A surface that mixes acidic, basic and hydrophobic side chains poses a problem of fit: a binder must cover the oily patches while finding partners for the charges it takes out of water. The site here, on the ribosome association toxin RatA from a Gammaproteobacteria bacterium, is such a surface, and the binder is a nanobody.

Target sequence: MWLSVRRLIAGLLLMPATSLAGEILASSVEHEGDHYSLSVTALIDAPIEIVYQSITDFDNLAAINPAIEESELRSMPDAETQRVRSVIKVCILVFCKRIEQVQDVTMKAGYVIEAVVLPAHSDFRSGLARWQLTTRGTSTELLFTNTFEPDFWVPPVIGPWLIKRKLISEVAETAMYIEVKVK

Starting nanobody: QVQLVESGGGLVQAGGSLRLSCAASGRGFSNYKMGWFRQAQGKEREFVATISSYRGNTYYTNSVKGRFTISRDDATNTVYLQMNSLKPEDTAIYYCAAKLQPGFVPDPEYEVEWYWGQGTQVTVSS

Predicted starting complex, target first:
Amino acid sequence: MWLSVRRLIAGLLLMPATSLAGEILASSVEHEGDHYSLSVTALIDAPIEIVYQSITDFDNLAAINPAIEESELRSMPDAETQRVRSVIKVCILVFCKRIEQVQDVTMKAGYVIEAVVLPAHSDFRSGLARWQLTTRGTSTELLFTNTFEPDFWVPPVIGPWLIKRKLISEVAETAMYIEVKVK
Amino acid sequence: QVQLVESGGGLVQAGGSLRLSCAASGRGFSNYKMGWFRQAQGKEREFVATISSYRGNTYYTNSVKGRFTISRDDATNTVYLQMNSLKPEDTAIYYCAAKLQPGFVPDPEYEVEWYWGQGTQVTVSS
């Protein structure tokens, strides 16, 4: 039962309307040992084509996601696969960690994007991320999931909480960037 | 900031074994992910094996699983590649590599890049 995520969303829905870009409908972070599973569902007030174009512009992800310091399309190993390098910065107060990953990204039918970590070139032992976009009226619903094993120490209590806060913040800021661009 | 020197390459018959060594100089060896890459003539450099500084996690390319073993000795700043059941396809220049593992620091200006040795030739005859 993943109550913390839904309680946070319910609390936000009861507050006076301030225009927050992107509405987080649900989110969760779970882990067993070093295995982490993230999930977020968000509503982005933009057409699906614009959302899809924004999140697949792999050379420019740093412009839309503040956690990404560097992103680049490294190569295309085959016709359906794009190899993307990214550097992610994660901070606890003034103490920061830079994390590198290289992923093989496949764009699948139905506005589905999957990214598989290459452990040899990454600070992760494994990773599978998935973005699924669905039209909801004039808006887009994003379902993002990410299952991974870090190849670095994560504090067992503080770490999962920080990952969840960071995930929510990053999705909201990405949604805001996209929504502003269309308006 | 880390210097890497490989040794142990040579000529061996198919089915034979070799052990590569990589001596690292510079401070903080225990904070580095270590690895071996190889480059056959006319091909791009490819990943062979890595061993992390975190819990000694290892990863191998599929073609060497079960035949090659990567290990490290932090007391001597050395990484090894034990290569058993060698095949002619394993013929290549083998490079030692090092990459600083992520850590929380107050002013994080370190680079996320690999440092490379000069390589050692391994030739496997049929």
């Amino acid at each position: 039962m993943w109550l913390s995520v839904r309680r946070l969303i319910a609390g936000l829905l009861l507050m006076p309307a301030t225009s927050l870009a992107g509405e987080i409908l649900a989110s969760s972070v779970e882990h067993e040992g070093d295995h982490y599973s993230l999930s977020v569902t968000a509503l982005i007030d933009a057409p699906i084509e614009i959302v899809y174009q924004s999140i697949t512009d792999f050379d420019n992800l740093a412009a839309i996601n503040p956690a990404i310091e560097e992103s680049e399309l490294r190569s295309m190993p085959d016709a359906e696969t794009q190899r993307v390098r990214s550097v992610i910065k994660v901070c606890i107060l003034v103490f920061c960690k830079r994390i590198e990953q290289v992923q093989d990204v496949t764009m699948k039918a139905g506005y589905v994007i999957e990214a598989v970590v290459l452990p040899a070139h990454s600070d992760f032992r494994s990773g599978l991320a998935r973005w699924q976009l669905t039209t909801r009226g004039t808006s887009t619903e994003l379902l993002f999931t990410n299952t991974f094993e870090p190849d670095f120490w994560v504090p067992p209590v503080i770490g999962p909480w920080l990952i969840k806060r960071k995930l929510i913040s990053e999705v909201a800021e990405t949604a805001m960037y996209i929504e502003v661009k269309v308006k | 900031q880390v210097q890497l020197v490989e040794s142990g390459g040579g000529l061996v018959q198919a089915g034979g074994s070799l052990r590569l060594s990589c001596a690292a100089s510079g401070r903080g060896f225990s904070n580095y992910k270590m690895g071996w890459f190889r480059q056959a003539q006319g091909k791009e450099r490819e990943f062979v094996a890595t061993i992390s500084s975190y819990r000694g996690n290892t990863y191998y390319t599929n073609s060497v699983k079960g035949r090659f073993t990567i290990s490290r000795d932090d007391a001597t700043n050395t990484v090894y590649l034990q290569m058993n059941s060698l095949k002619p396809e394993d013929t290549a220049i083998y490079y030692c590599a090092a990459k600083l593992q992520p850590g929380f620091v107050p002013d994080p200006e370190y680079e996320v890049e690999w440092y490379w040795g000069q390589g050692t030739q391994v030739t496997v005859s049929s």

All structures and effects on binding described here are computed rather than measured. Numbering runs sequentially along each chain, without an antibody scheme, and residues belong to the nanobody unless assigned to the target. Each variant is compared with the template, the best design so far.

The first variant combines Y54V and R55L in CDR2 with P106G in CDR3, and is predicted to bind far worse. In the starting design, Y54 lies against target D151, F152 and W153, R55 forms a salt bridge with target D34, and P106 rests on target F95. The variant cannot be placed reliably on the target, and the damage cannot be assigned to any one substitution.

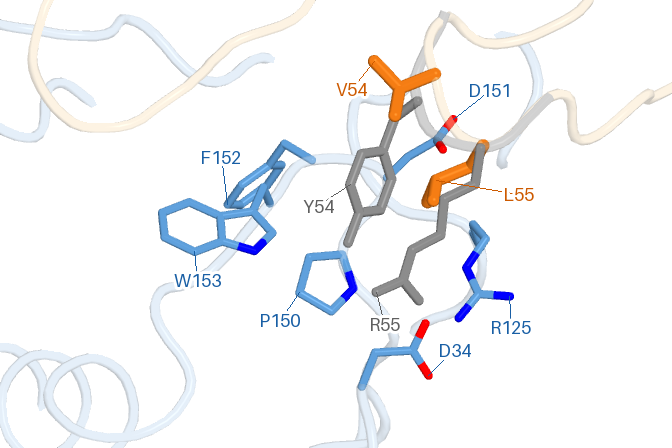
Y54V and R55L, with old side chains in gray, new ones in orange, and target residues including D34, D151, F152 and W153 in blue. Each close-up shows one of several predicted models, with close polar atoms joined by dashes; the description keeps to bonds found in a majority of the models.

With S52G and Y54E in CDR2, predicted affinity falls. The template's S52 hydrogen-bonds to target D151. Glycine lacks the hydroxyl for this, while glutamate would put a negative charge near the same aspartate. Either could be costly, but the modelled complex is too uncertain to tell.

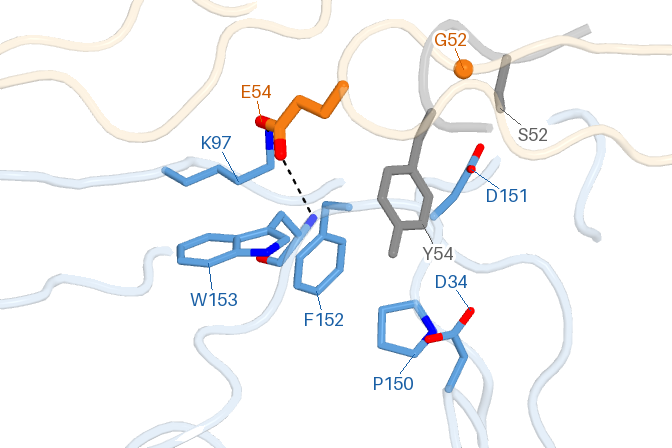
S52G and Y54E near target D151, F152 and W153.

Y54T on its own comes out far behind in the prediction. No trustworthy structure emerges, but the substitution isolates the tyrosine's importance. A short, branched threonine probably cannot cover target F152 and W153 as a broad aromatic ring does.

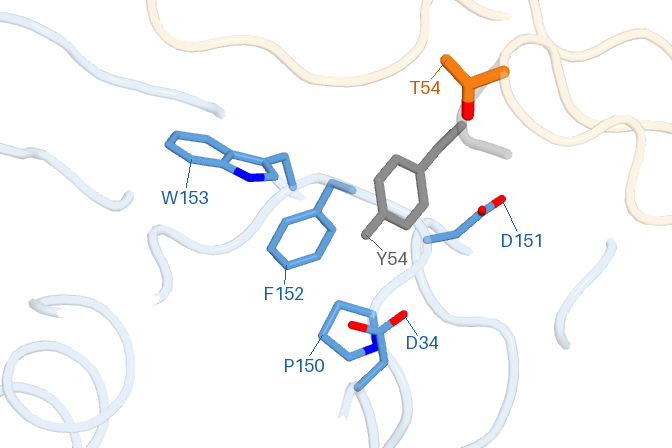
Y54T beside target P150, D151, F152 and W153.

N57H, also in CDR2, leaves predicted binding about the same. Asparagine leans on target R125 and hydrogen-bonds to target D151, whereas histidine both touches and hydrogen-bonds to the arginine. The exchange of polar partners appears to be an even one, and the starting design remains the template.

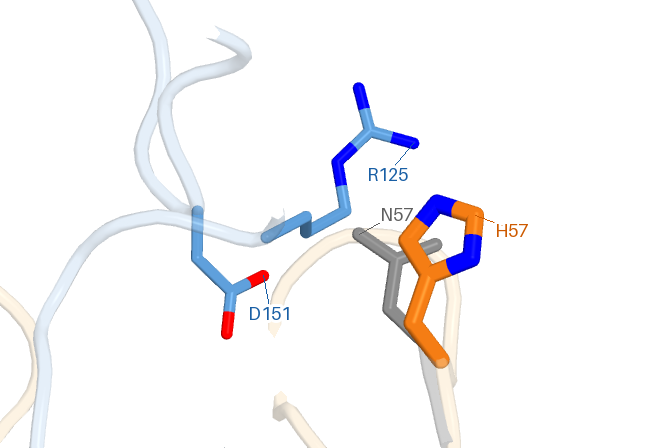
N57H with target R125 and D151.

K33R in CDR1 is predicted to boost binding. Lysine hydrogen-bonds to the backbone of target P119 and S122 and pairs with target D151. Arginine gives up the bond to the proline, keeps the others and adds a salt bridge to target D123, plausibly because its wide guanidinium group can span neighbouring carboxylates. Elsewhere, D107 gains a salt bridge with target K89, while P108 and V112 lose some packing. This variant becomes the template.

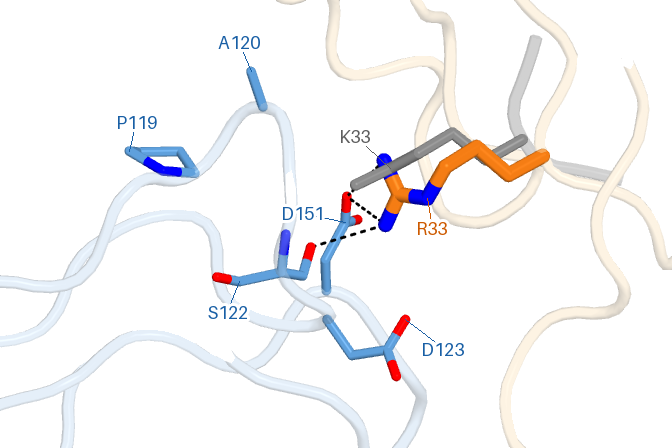
K33R among target P119, A120, S122, D123 and D151.

Y54V, now made alone, sharply lowers predicted affinity. The variant has no dependable binding geometry, but the tyrosine's packing against target D151, F152 and W153 is the likely loss. Since valine fares as poorly as threonine, hydrophobicity alone seems insufficient here.

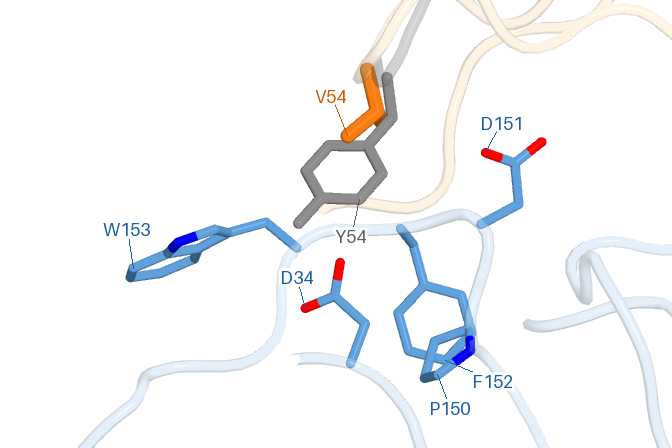
Y54V facing target D151, F152 and W153.

The substitution N57V is predicted to destabilize the complex. Valine still touches target R125 but cannot hydrogen-bond to target D151. Y59 also loses its bond to that aspartate, and D107 loses a salt bridge with target R98. Given that histidine is tolerated, position 57 appears to need a polar interaction as well as packing.

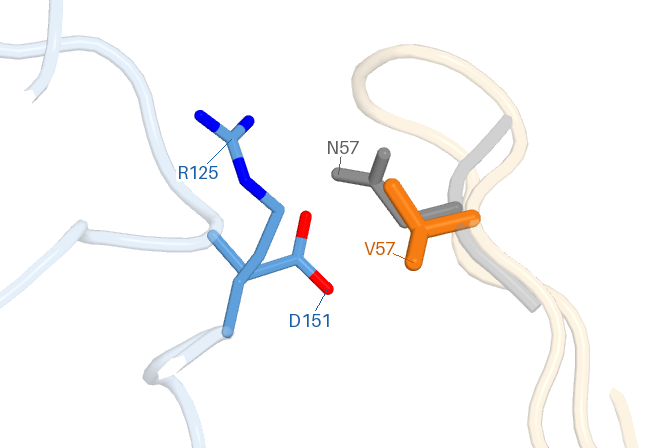
N57V next to target R125 and D151.

Pairing N57D with Q101N in CDR3 gives a variant that comes out ahead in the prediction. D57 turns the contact with target R125 into a salt bridge, while N101 keeps glutamine's hydrogen bond to the backbone of target D151. The new charge pair is the likelier cause, though neither substitution is tested alone. The gain comes despite R33 losing its bridge to target D123, and S52 and Y59 their bonds to target D151. Both substitutions join the template.

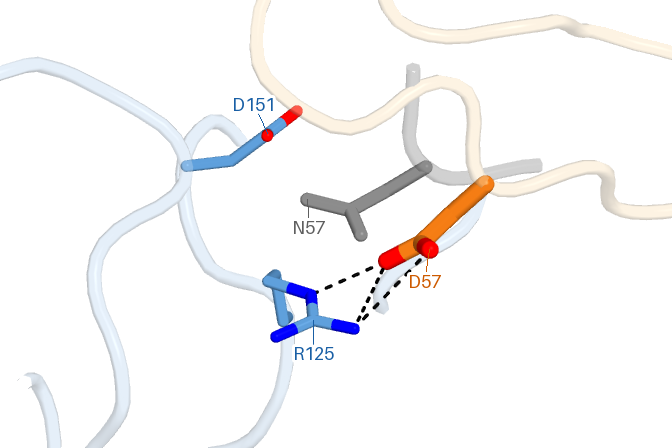
N57D alongside target R125 and D151.

G103W in CDR3 is predicted to diminish binding greatly. Glycine only grazes target C96 and K97, but a light contact does not guarantee spare room. Tryptophan may crowd the interface or distort the loop, although the model offers no reliable arrangement in which to check this.

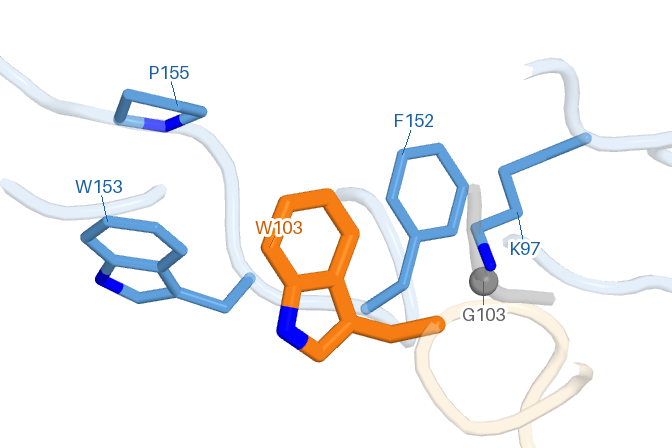
G103W near target K97, F152, W153 and P155.

Predicted affinity drops steeply with R33H. The template's arginine reaches the backbone of target S122 and the carboxylate of target D151. Histidine's placement is unresolved, but being shorter and mostly neutral, it probably cannot do the work of either arginine or lysine.

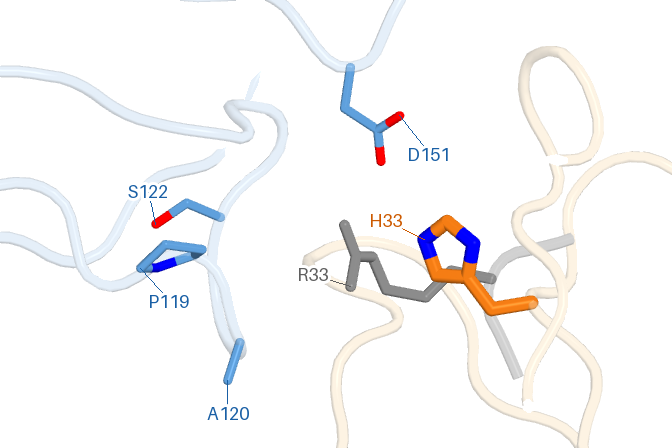
R33H with target P119, A120, S122 and D151.

A variant carrying R33T, G103D and F104V comes out far behind in the prediction. T33 hardly reaches target D151. F104 spreads over target I92, F95, C96, K97 and P155, whereas V104 finds no lasting contact, and V105 loses its backbone hydrogen bond with target C96. D103 does gain a salt bridge to target K97 and contacts with target F152 and W153, but these apparently cannot offset the combined losses.

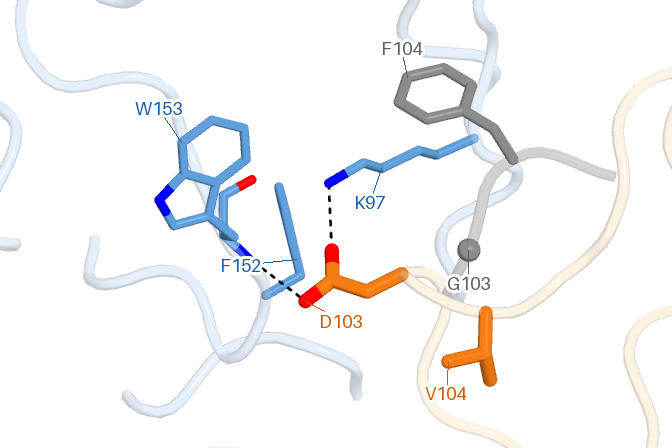
F104V and G103D near target K97, F152 and W153, with the old binder overlaid on the new pose.

G103P makes no appreciable difference to predicted binding. Like glycine, proline just brushes target C96 and K97, and new hydrogen bonds from S52, P102 and Y110 bring no clear benefit. The loop seems to accept a compact, rigid residue here, suggesting that tryptophan's problem is bulk. The template keeps glycine.

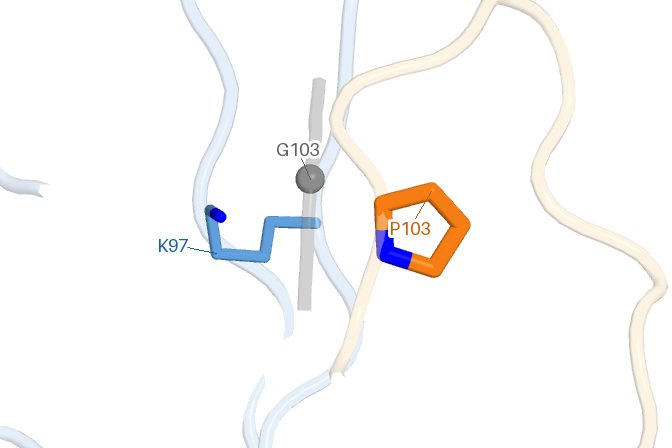
G103P beside target K97.

Together, Y54K, N101H and P108E are predicted to weaken binding. K54 holds none of tyrosine's contacts, and neighbouring R55 loses its salt bridge with target D34. H101 touches target F152 in place of bonding to the backbone of target D151, while E108 gives up proline's faint contact with target R98. The result fits the earlier sensitivity at position 54, though the CDR3 substitutions may contribute.

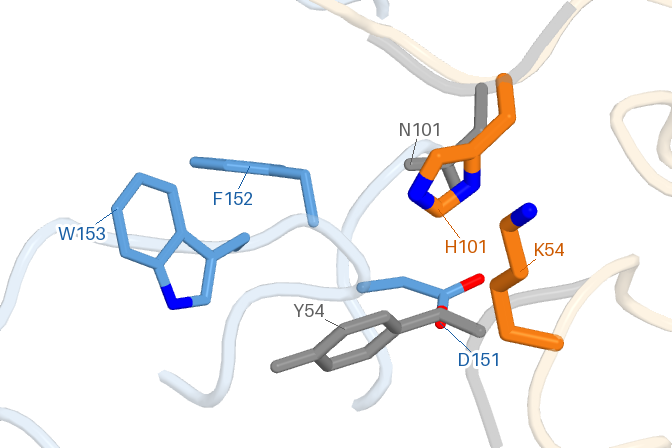
Y54K and N101H around target D151, F152 and W153.

The CDR3 combination K99E, N101Q and P102E comes out about level in the prediction. K99 forms salt bridges with target E100 and D123, whereas E99 puts a like charge beside that glutamate. Q101 hydrogen-bonds to target D123 and D151, and E102 trades proline's packing for a backbone hydrogen bond to target K97. R33 also switches from target D151 to D123. Gains may be masking losses, so the charge reversal is not necessarily harmless alone. The template is unchanged.

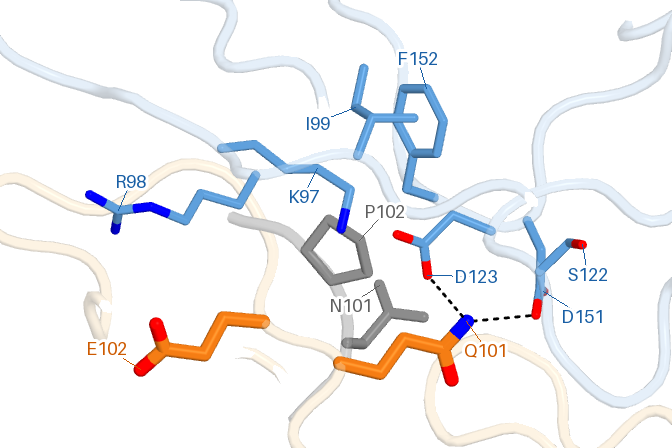
N101Q and P102E among target K97, D123, D151 and F152.

With P102A, E109D and V112I in CDR3, predicted affinity rises. A102 exchanges proline's packing on target K97, I99, D123 and F152 for a backbone hydrogen bond to that lysine. I112 retains valine's contacts with target V87, R98 and E100 and adds a backbone hydrogen bond to target R85. D109 only skims target R98, where glutamate has no persistent contact. Meanwhile, R33 leaves target D151 for target E100 and settles against target H121 and S122, and K99 loses its bridge to target D123. No single substitution can take the credit, and all three enter the template.

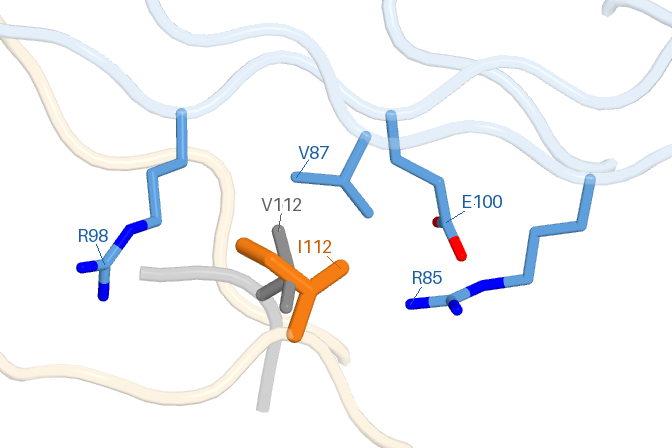
V112I with target R85, V87, R98 and E100.

Restoring two starting residues with D57N and A102P is predicted to destabilize the complex severely. N57 touches target R125 without a salt bridge, and P102 regains packing but loses the backbone bond to target K97. R33 returns to target D151, giving up its bridge to target E100 and its packing on target H121 and S122. This suggests that D57, A102 or both matter considerably, and the template retains them.

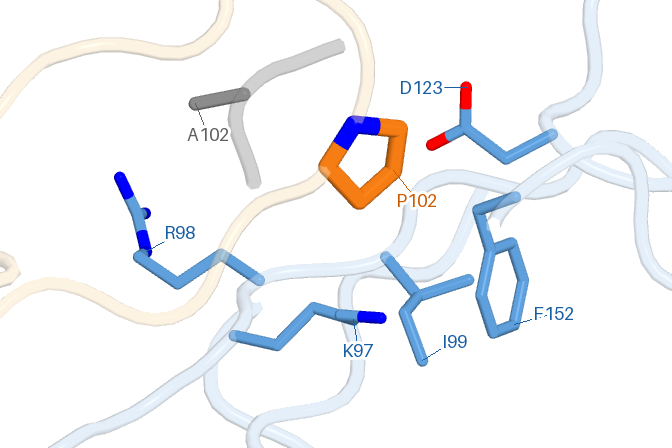
A102P near target K97, I99, D123 and F152.

The best design overall carries K33R, N57D, Q101N, P102A, E109D and V112I. It is predicted to bind far better than the starting nanobody, with moderate confidence in the modelled interface.

Final nanobody: QVQLVESGGGLVQAGGSLRLSCAASGRGFSNYRMGWFRQAQGKEREFVATISSYRGDTYYTNSVKGRFTISRDDATNTVYLQMNSLKPEDTAIYYCAAKLNAGFVPDPDYEIEWYWGQGTQVTVSS

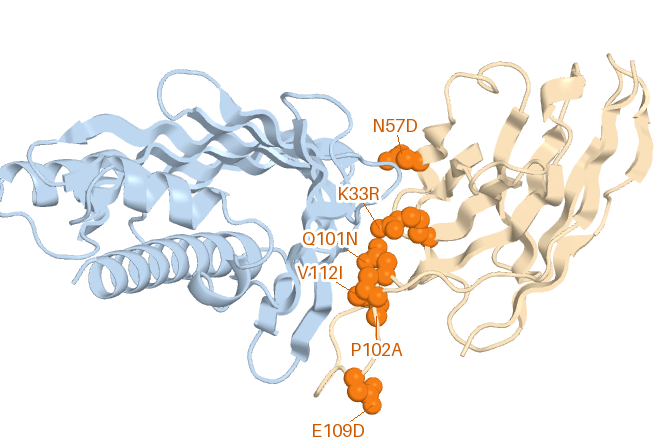
The final complex, with the target in pale blue, the nanobody in pale orange and side chains that differ from the start as orange spheres.

Against this target, the predictions favor a long, positive side chain at position 33, preferably arginine, which in the final model bridges target E100 and D123 and bonds to the backbone of target S122. They favor tyrosine at 54, against target F152 and W153, and a polar partner for target R125 at 57, with aspartate in the best design.

In CDR3, the favored arrangement lays the aromatic F104 over target V90, I92 and F95, while the backbones of A102, V105, P108 and Y110 hydrogen-bond along the target strand from C96 to R98. Asparagine at 101, alanine at 102 and the hydrophobic isoleucine at 112 suit this arrangement, although their support, like that for F104, comes only from combined substitutions.

The predictions argue against short or charged replacements for Y54, short and largely neutral residues at 33, valine at 57 and bulk at 103. They favor a binder that keeps its aromatic contacts intact and matches the charges around them.